# Antibody variants against a HypC/HybG/HupF family chaperone

The binder, an antibody Fv, covers a surface of strands and loops on a bacterial hydrogenase formation chaperone of the HypC/HybG/HupF family. This surface mixes charged side chains and a serine-bearing loop with exposed leucine, methionine, valine and phenylalanine. All structures and binding effects described here are computed, not measured.

Target: MCLGVPGKIVDIYEKSSLRMGKVDFSGVTREACLEYVPDAQIGDYTVIHVGFAISLLSEEEAMASLETLREIVDLEDELGLNDPISGQTSTNQSTS

Starting binder: VH: QVQLQESGPGLVKPSETLSLTCTVSGYSYSINYFWNWIRQPFGKGLEWMGYINFRGIPAFNPSLKNRVTISRDTSKNQFSLKLSSVTAADTAVYYCARKDIADSQWYWGQGTTVTVSS VL: DIQMTQSPSSLSASVGDRVTITCRASQDVHDFLNWYQQKPGKAPKLLIYYTSELASGVPSRFSGSGSGTDYTFTISSLQPEDIATYFCQQDHSDSYTFGGGTKLEIK

Structure prediction before any mutation:
């Protein structure tokens, strides 16, 4: 159940025993909790849902996913920024 | 819309324990939050006091570490501050604030003034 | 614990001026650096998060930049309603420390 844009883990650190990551989405960076992906390493790709990294992808899988999302964005103009409940949205933190 | 509201006594005697509660209301999209207490003496800057994470594990400002307790009650959407052995130097406006990891936002209460006086 | 040194502590400028405030961290904060506006009697209002991202509803005259230990907040054209105290904050480490604040007045 991977529905978001993959991002690259560029840093891993702790906040009060909570394993956290800095995740780069093609120049846009977000913080995420890594507790559900305990094998995550710097350089891995991950998908984030509501502040949690929920899966790890190979670089190949991540690049294939990004290609698919670019095709979808090209067809729909802008992904996730058109949610009419901007304060209620489940907008992905993607940059494509 | 998320709202935070501080509550507790506005006056506390020296050497006693200051106790405050923050009630969180409104829609929440996640559990990945850091619940913070921040204070501001009159005319001075903001001092971060500590947080508690979603697993109930706290972190504290080292300058206050032996005097601060932060806890949460998820069943009531509340989290609390206790500051022991207070002095006049602890007179300040106390804010609760939530850091939301999902959207990288900070949501603040309106603040409550606590005076430490005999 | 990461110390945040903010300068200047106060400044006075005219409407339309470009205003710059700086913040230096004692350690790398990895771009996890926020800027707040605080008006008298009110809670701080988040303007900028993650160095340069504008919070919702914040006018584009506000901007942030920097990296590592050195960060800058800019108001491109000062407006009368920008009278406030401004704070930086790092939220990278196990402590979420603030700068000392900059009181901005308009001539």
């Amino acid at each position: 159940m991977c529905l978001g844009v993959p991002g690259k883990i560029v840093d891993i650190y702790e906040k009060s025993s909570l394993r956290m990551g800095k995740v780069d989405f093609s120049g846009v960076t977000r913080e995420a909790c890594l507790e559900y992906v305990p094998d995550a390493q710097i350089g891995d790709y991950t998908v984030i849902h509501v502040g949690f990294a929920i899966s790890l992808l190979s670089e190949e899988e991540a690049m294939a996913s990004l290609e698919t999302l670019r095709e979808i964005v090209d067809l729909e103009d802008e992904l996730g920024l058109n949610d009419p409940i901007s304060g209620q949205t489940s907008t992905n933190q993607s940059t494509s | 819309q998320v709202q935070l509201q501080e509550s507790g006594p506005g006056l506390v005697k020296p050497s006693e324990t200051l106790s405050l509660t923050c009630t969180v209301s409104g829609y929440s999209y996640s559990i990945n939050y850091f619940w913070n207490w921040i204070r501001q003496p009159f005319g001075k800057g903001l001092e971060w006091m500590g947080y508690i994470n979603f697993r109930g594990i706290p972190a504290f400002n080292p300058s206050l570490k032996n005097r601060v307790t932060i806890s949460r009650d998820t069943s009531k959407n509340q989290f609390s501050l206790k500051l022991s052995s207070v002095t006049a130097a602890d007179t300040a406006v106390y804010y609760c604030a939530r850091k939301d990891i999902a959207d990288s936002q900070w949501y603040w209460g309106q603040g409550t003034t606590v005076t430490v006086s005999s | 614990d990461i110390q945040m040194t903010q300068s200047p502590s106060s400044l006075s400028a005219s409407v339309g001026d470009r205003v710059t405030i700086t913040c230096r961290a004692s350690q790398d904060v990895h771009d996890f650096l926020n800027w707040y506006q605080q008006k008298p009697g009110k809670a701080p209002k988040l303007l900028i998060y993650y160095t340069s991202e504008l919070a919702s509803g914040v006018p584009s005259r506000f901007s942030g930049s920097g990296s590592g230990t050195d960060y800058t907040f800019t108001i491109s054209s000062l407006q009368p309603e920008d009278i406030a105290t401004y704070f930086c904050q790092q939220d990278h480490s196990d402590s979420y420390t603030f700068g000392g604040g900059t009181k901005l007045e308009i001539k």

The prefixes H: and L: mark the binder's heavy and light chains, and target residues have no prefix. Numbering is sequential along each chain. At the start, the heavy chain lies over S16, L18, M20 and V50 to F52, the light chain meets D11, Y13, K22 and T29, and both reach K15 and E31. Each variant is made from and compared with the parent sequence, the best design up to that point.

## H:S104K

H:S104K has a strongly negative predicted effect. The CDR-H3 serine only grazes R30, and the lysine variant cannot be placed reliably on the target. A long, positive side chain may be hard to accommodate beside that arginine.

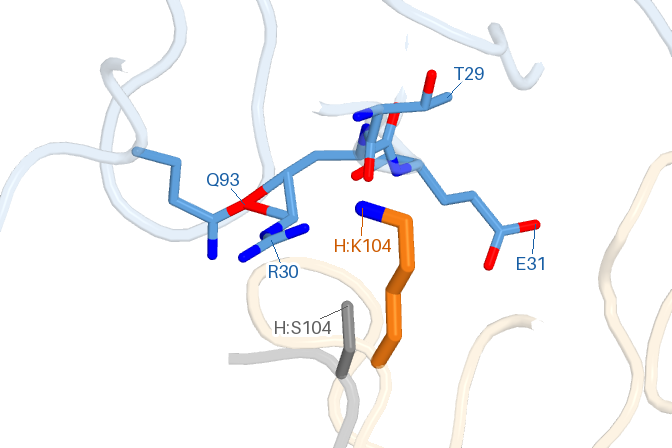
H:S104K is overlaid on the parent's pose near T29, R30 and E31, with the old side chain gray, the new one orange and target residues blue. In every panel, a dashed line is a polar contact in that particular model; the description keeps to bonds found in a majority of the models.

## L:H30S

Predicted affinity is higher with L:H30S, which enters the parent sequence. This CDR-L1 position gives up the histidine's hydrogen bond to D11, keeps its backbone bond to K22 and adds a side-chain bond to the same lysine. The compact hydroxyl probably suits K22 better than the ring does.

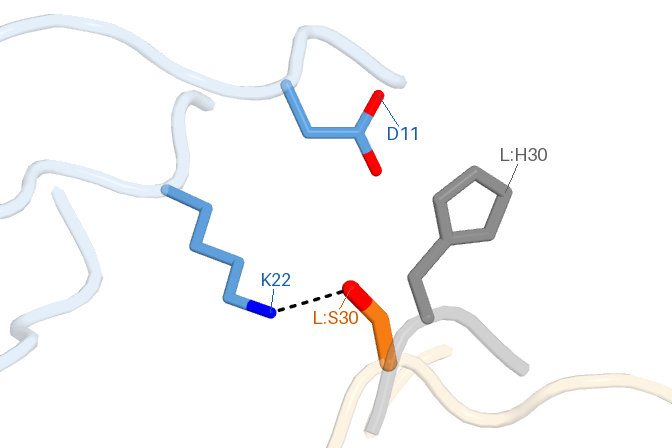
L:H30S is shown with D11 and K22.

## H:S104R/L:Y50D

H:S104R/L:Y50D is computed to be unfavorable. The arginine packs against E31 and forms a salt bridge with it. In CDR-L2, however, aspartate loses the tyrosine's packing on K22 and T29 and its hydrogen bond to T29, which may outweigh the new charge pair.

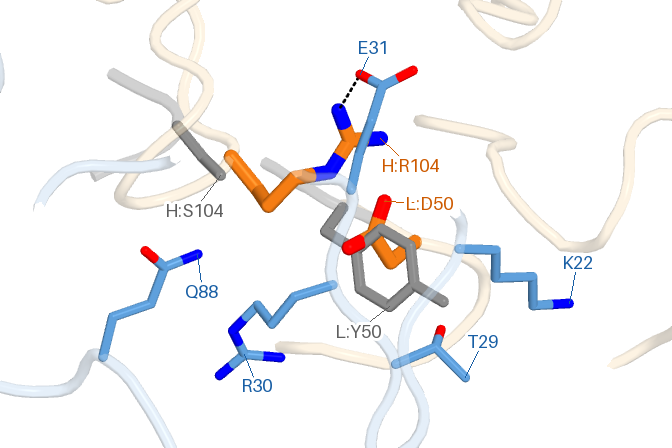
H:S104R and L:Y50D appear with K22, T29, R30 and E31.

## H:A102H/L:D31S

H:A102H/L:D31S lowers predicted affinity. The CDR-H3 alanine rests against V50, whereas histidine only brushes R30, V50 and G51, and the CDR-L1 mutation removes a marginal contact with K22. H:I31 also leaves F52 and H:N32 loses its bond to G51, suggesting that the larger side chain unsettles neighboring CDR-H1.

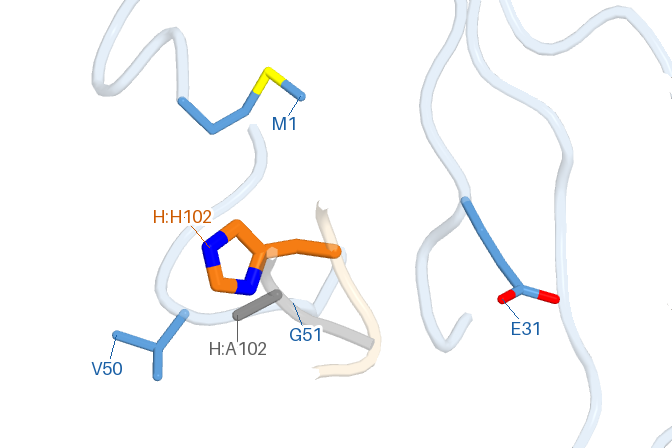
H:A102H is shown with E31, V50 and G51.

## H:Y29A/H:N32W/H:K99P

For H:Y29A/H:N32W/H:K99P, predicted affinity is much lower. In the parent sequence, H:Y29 contacts V50, H:N32 engages the G51 backbone and F52, and H:K99 forms a salt bridge with E31. Proline cannot supply that charge, but with no dependable model of the complex, the cause remains open.

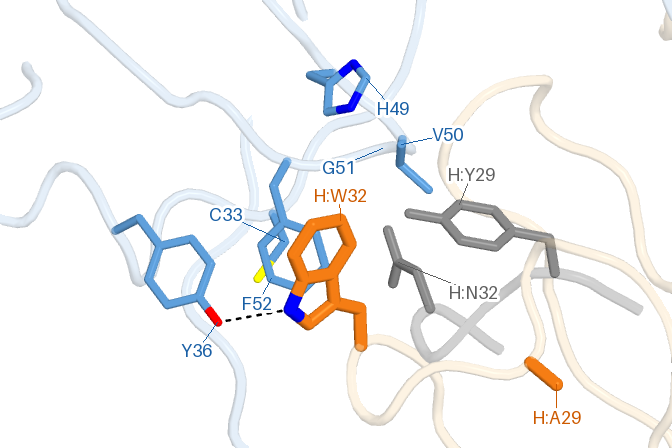
H:Y29A and H:N32W appear with target residues including V50, G51 and F52.

## H:I101S/L:F32Y

H:I101S/L:F32Y is computed to be highly unfavorable, and its binding geometry is uncertain. The original isoleucine packs against M20, E31 and G51, and the phenylalanine against Y13, K22 and E31. Serine plausibly offers too little nonpolar surface, although the tyrosine's added hydroxyl may also contribute.

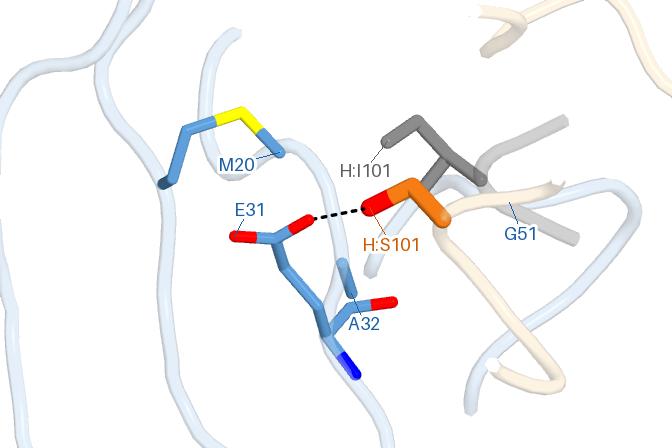
H:I101S is shown with M20, E31, A32 and G51.

## L:S30T/L:Y50H/L:Y96W

The predicted effect of L:S30T/L:Y50H/L:Y96W is strongly negative. The replaced residues, one in each light-chain CDR, form hydrogen bonds to K22, T29 and K15, respectively. Reshaping them together may disrupt these bonds, but no trustworthy pose emerges to show it.

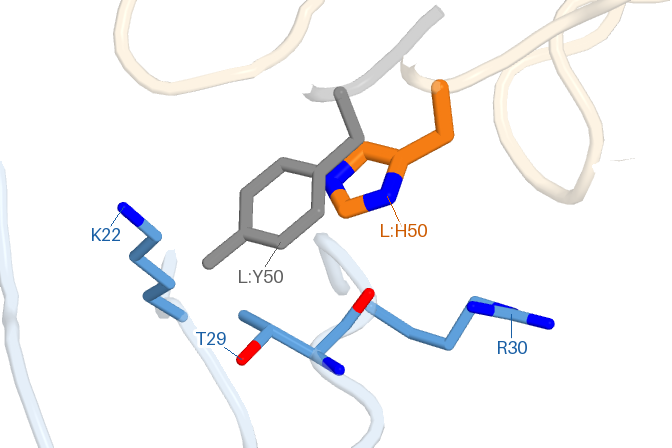
L:Y50H appears with K22, T29 and R30.

## H:S104W

H:S104W sharply lowers predicted affinity. A bulky indole replaces the serine that skims R30, and the complex is no longer modelled with confidence. Taken with the lysine and arginine variants, this suggests that large side chains are poorly tolerated here.

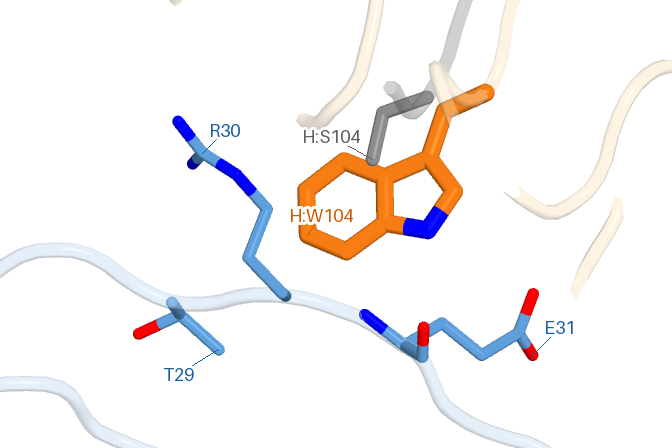
H:S104W is shown with T29, R30 and E31.

## H:N53H/L:F32L

With H:N53H/L:F32L, predicted affinity is much higher, and both mutations are carried forward. The CDR-H2 histidine keeps the asparagine's bond to the S16 backbone and its contact with L18, while adding a bond to the K15 backbone and packing against S16. The CDR-L1 leucine retains Y13 and E31 but releases K22.

Nearby, L:S30 gains a bond to D11, and L:Y50 switches its hydrogen bond from T29 to E31. A ring that both packs and bonds seems well matched to the S16 loop, though the two mutations' effects cannot be separated.

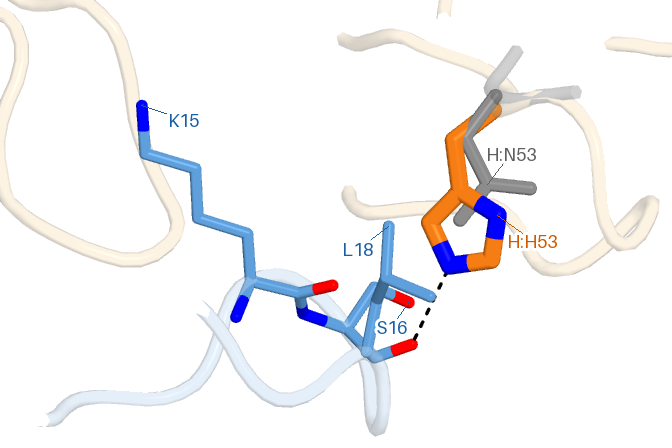
H:N53H appears with K15, S16 and L18.

## H:N32W/L:D91R

H:N32W/L:D91R has a large negative predicted effect. Tryptophan still contacts F52 but loses the bond to G51. In CDR-L3, aspartate pairs with K15 while lying near E31, and arginine reverses this, pairing with E31 beside the positive K15. The K15 salt bridge may be the more valuable one, although H:I31 and H:Y51 also lose contacts.

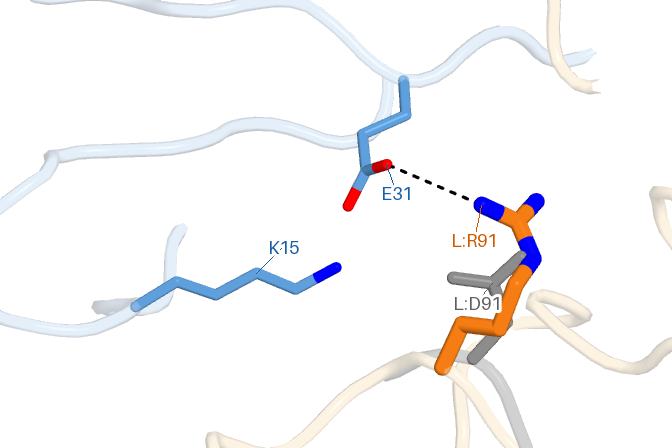
L:D91R is shown with K15 and E31.

## H:A59V/H:A102P/L:S30G

H:A59V/H:A102P/L:S30G is computed to be very unfavorable and yields no reliable complex. In the parent sequence, H:A59 lies at the edge of S16, H:A102 meets V50, and L:S30 bonds to D11 and K22. Proline may distort CDR-H3, and glycine removes a hydrogen-bonding hydroxyl.

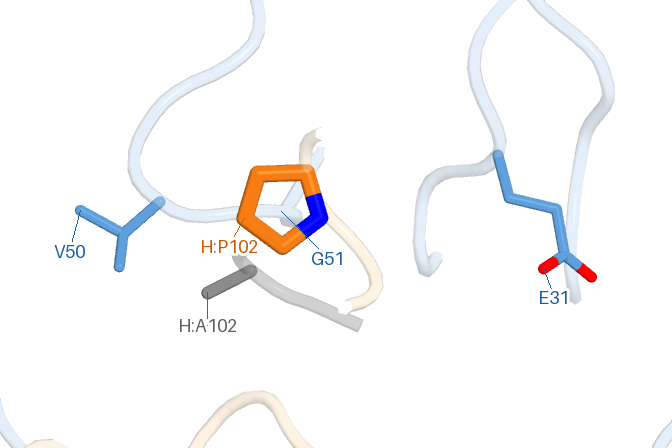
H:A102P appears with E31, V50 and G51.

## H:Y51F/L:Y50L

Predicted affinity is lower for H:Y51F/L:Y50L. Packing survives, with phenylalanine on K15 and S16 and leucine on T29, but the tyrosines' hydrogen bonds to the S16 backbone and E31 disappear. New bonds from H:S104 to E31 and L:S30 to K22 apparently do not compensate.

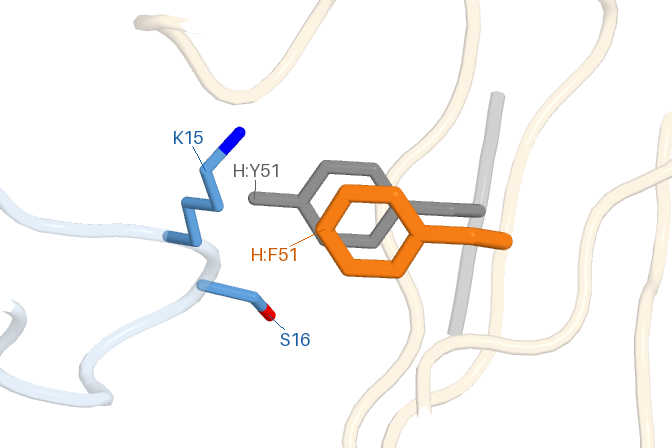
H:Y51F is shown with K15 and S16.

## H:F54Y/H:I57F/H:P58R

H:F54Y/H:I57F/H:P58R gives far lower predicted affinity. Within CDR-H2, the original phenylalanine lies against L18, C33 and F52, while the isoleucine and the proline backbone engage S16. Added bulk and the loss of proline's rigidity could reshape the loop, but the variant's placement is too uncertain to tell.

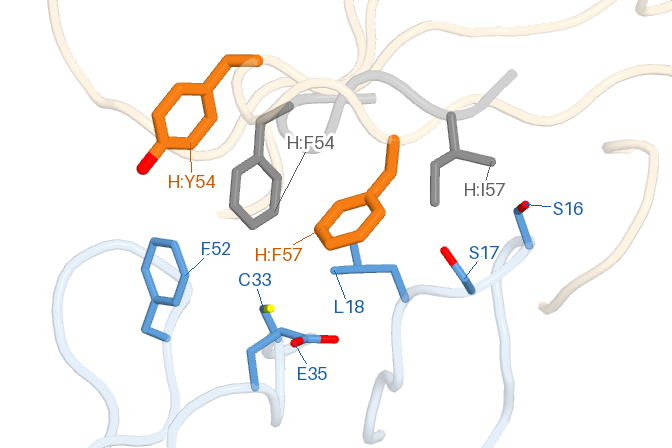
H:F54Y and H:I57F appear with S16, L18, C33 and F52.

## L:S52D/L:H92Y

The predicted effect of L:S52D/L:H92Y is positive, and the pair joins the parent sequence. The CDR-L3 tyrosine preserves the histidine's bond to D11 and contact with Y13, and it also packs against D11. Neither L:S52 nor L:D52 holds a steady target contact, but neighboring L:E53 gains a bond to the T29 backbone. The benefit could come from the larger ring, a shift in CDR-L2, or both.

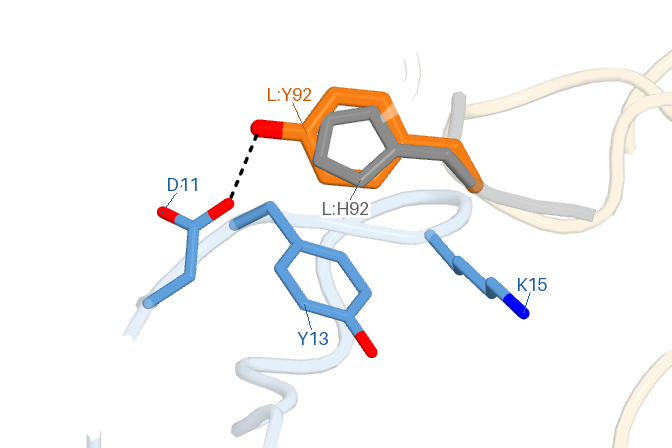
L:H92Y is shown with D11, Y13 and K15.

## H:I31G/H:A59T

H:I31G/H:A59T leaves predicted affinity essentially unchanged and is not retained. Glycine gives up most of the isoleucine's contact with F52, while threonine turns a glancing contact with S16 into a hydrogen bond. The loss and gain may cancel.

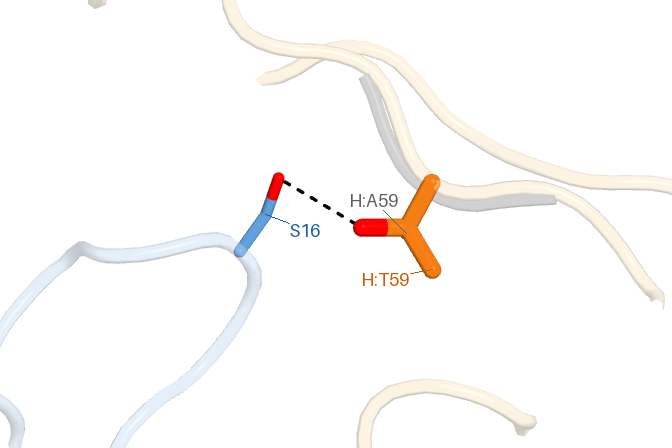
H:A59T appears with S16.

## H:A59V/H:A102G/L:Y92T

Predicted affinity is far lower with H:A59V/H:A102G/L:Y92T, and no well-defined binding mode results. Valine adds bulk near S16, glycine removes the methyl group at V50, and threonine removes the ring lying on D11 and Y13. Lost packing is a plausible explanation.

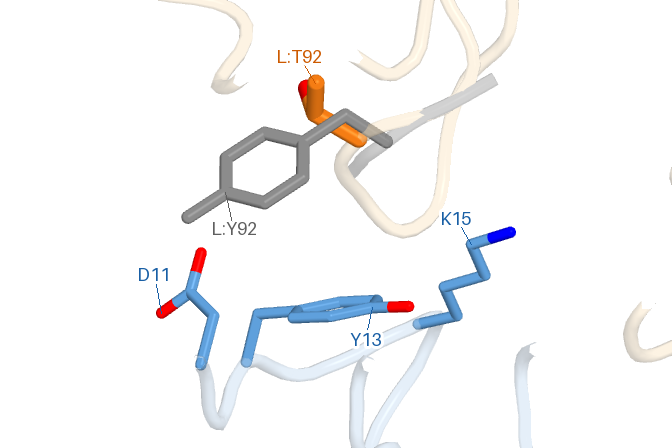
L:Y92T is overlaid on the parent's pose near D11, Y13 and K15.

## H:R55L/L:E53D

H:R55L/L:E53D has a negative predicted effect. In CDR-H2, leucine trades the salt bridge with E35 for contact with L18. In CDR-L2, the shorter aspartate still pairs with R30 but no longer bonds to the T29 backbone. Charge at the first site and reach at the second may both matter.

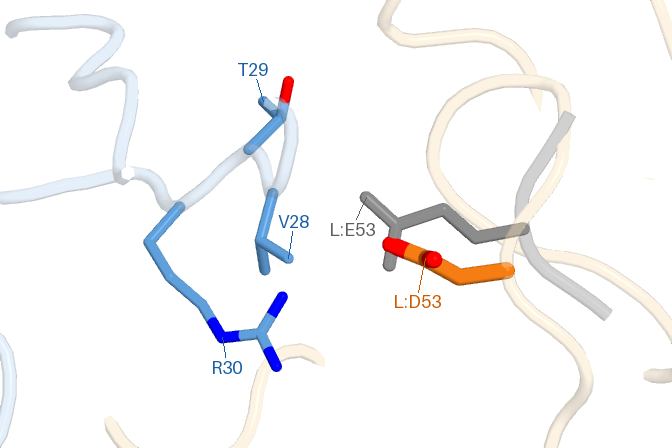
L:E53D is shown with V28, T29 and R30.

## H:S30D/H:N32P/H:I101V

H:S30D/H:N32P/H:I101V is computed to be favorable and is kept. CDR-H1 loses its hydrogen bonds to the V50 and G51 backbones: aspartate only grazes F52, while proline packs against G51 and F52. Valine maintains the isoleucine's contacts with M20, E31 and G51, and H:I31 moves from F52 to V50. Compact nonpolar packing and a stiffer loop may outweigh the lost bonds, but no single mutation can be credited.

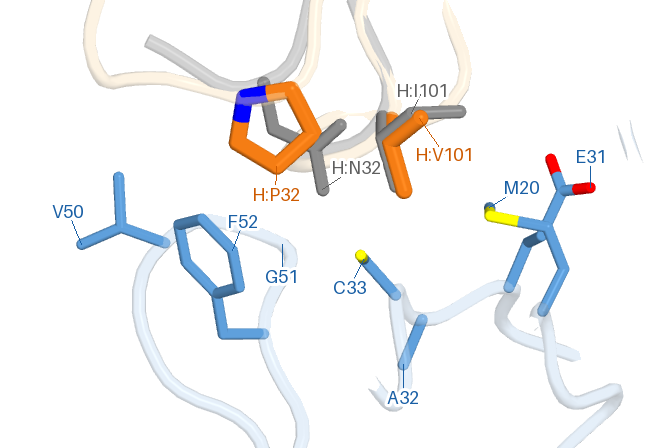
H:N32P and H:I101V appear with M20, E31, V50, G51 and F52.

## Final design and target preferences

The best design combines H:S30D/H:N32P/H:N53H/H:I101V with L:H30S/L:F32L/L:S52D/L:H92Y. Its predicted affinity is much higher than that of the starting binder, and its interface is modelled with confidence.

Final binder: VH: QVQLQESGPGLVKPSETLSLTCTVSGYSYDIPYFWNWIRQPFGKGLEWMGYIHFRGIPAFNPSLKNRVTISRDTSKNQFSLKLSSVTAADTAVYYCARKDVADSQWYWGQGTTVTVSS VL: DIQMTQSPSSLSASVGDRVTITCRASQDVSDLLNWYQQKPGKAPKLLIYYTDELASGVPSRFSGSGSGTDYTFTISSLQPEDIATYFCQQDYSDSYTFGGGTKLEIK

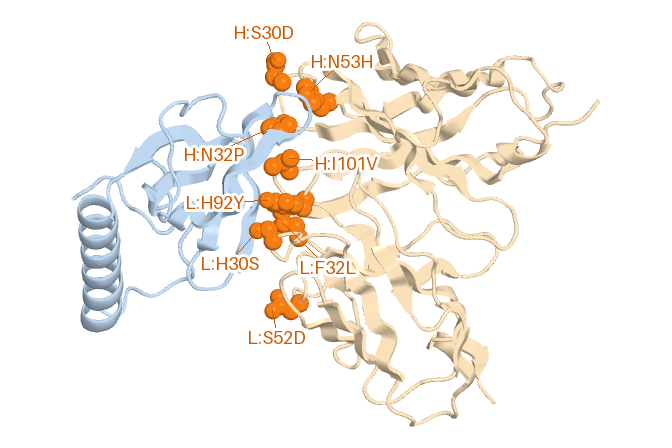
The final complex is shown with the target pale blue, the binder pale orange and side chains that differ from the start as orange spheres.

Over M20 and V50 to F52, the predictions favor compact nonpolar residues, as in H:P32, H:V101 and H:A102, with aromatic H:F54 spanning L18 and F52. Around K15 and S16, they favor rings that both pack and form hydrogen bonds: H:Y51, H:H53 and L:Y96. L:Y92 plays a similar part at D11 and Y13, while small, polar L:S30 bonds to D11 and K22. The favored design also keeps complementary charges, pairing H:R55 with E35, H:K99 with E31, L:D31 with K22, L:E53 with R30 and L:D91 with K15.

The predictions argue most directly against large side chains in place of H:S104. They also disfavor variants that replace H:A102 or L:Y50, put tryptophan at H:N32, or remove those charge pairs. Because only L:H30S, H:S104K and H:S104W are tested alone, the other preferences are inferences from combined mutations and modelled contacts.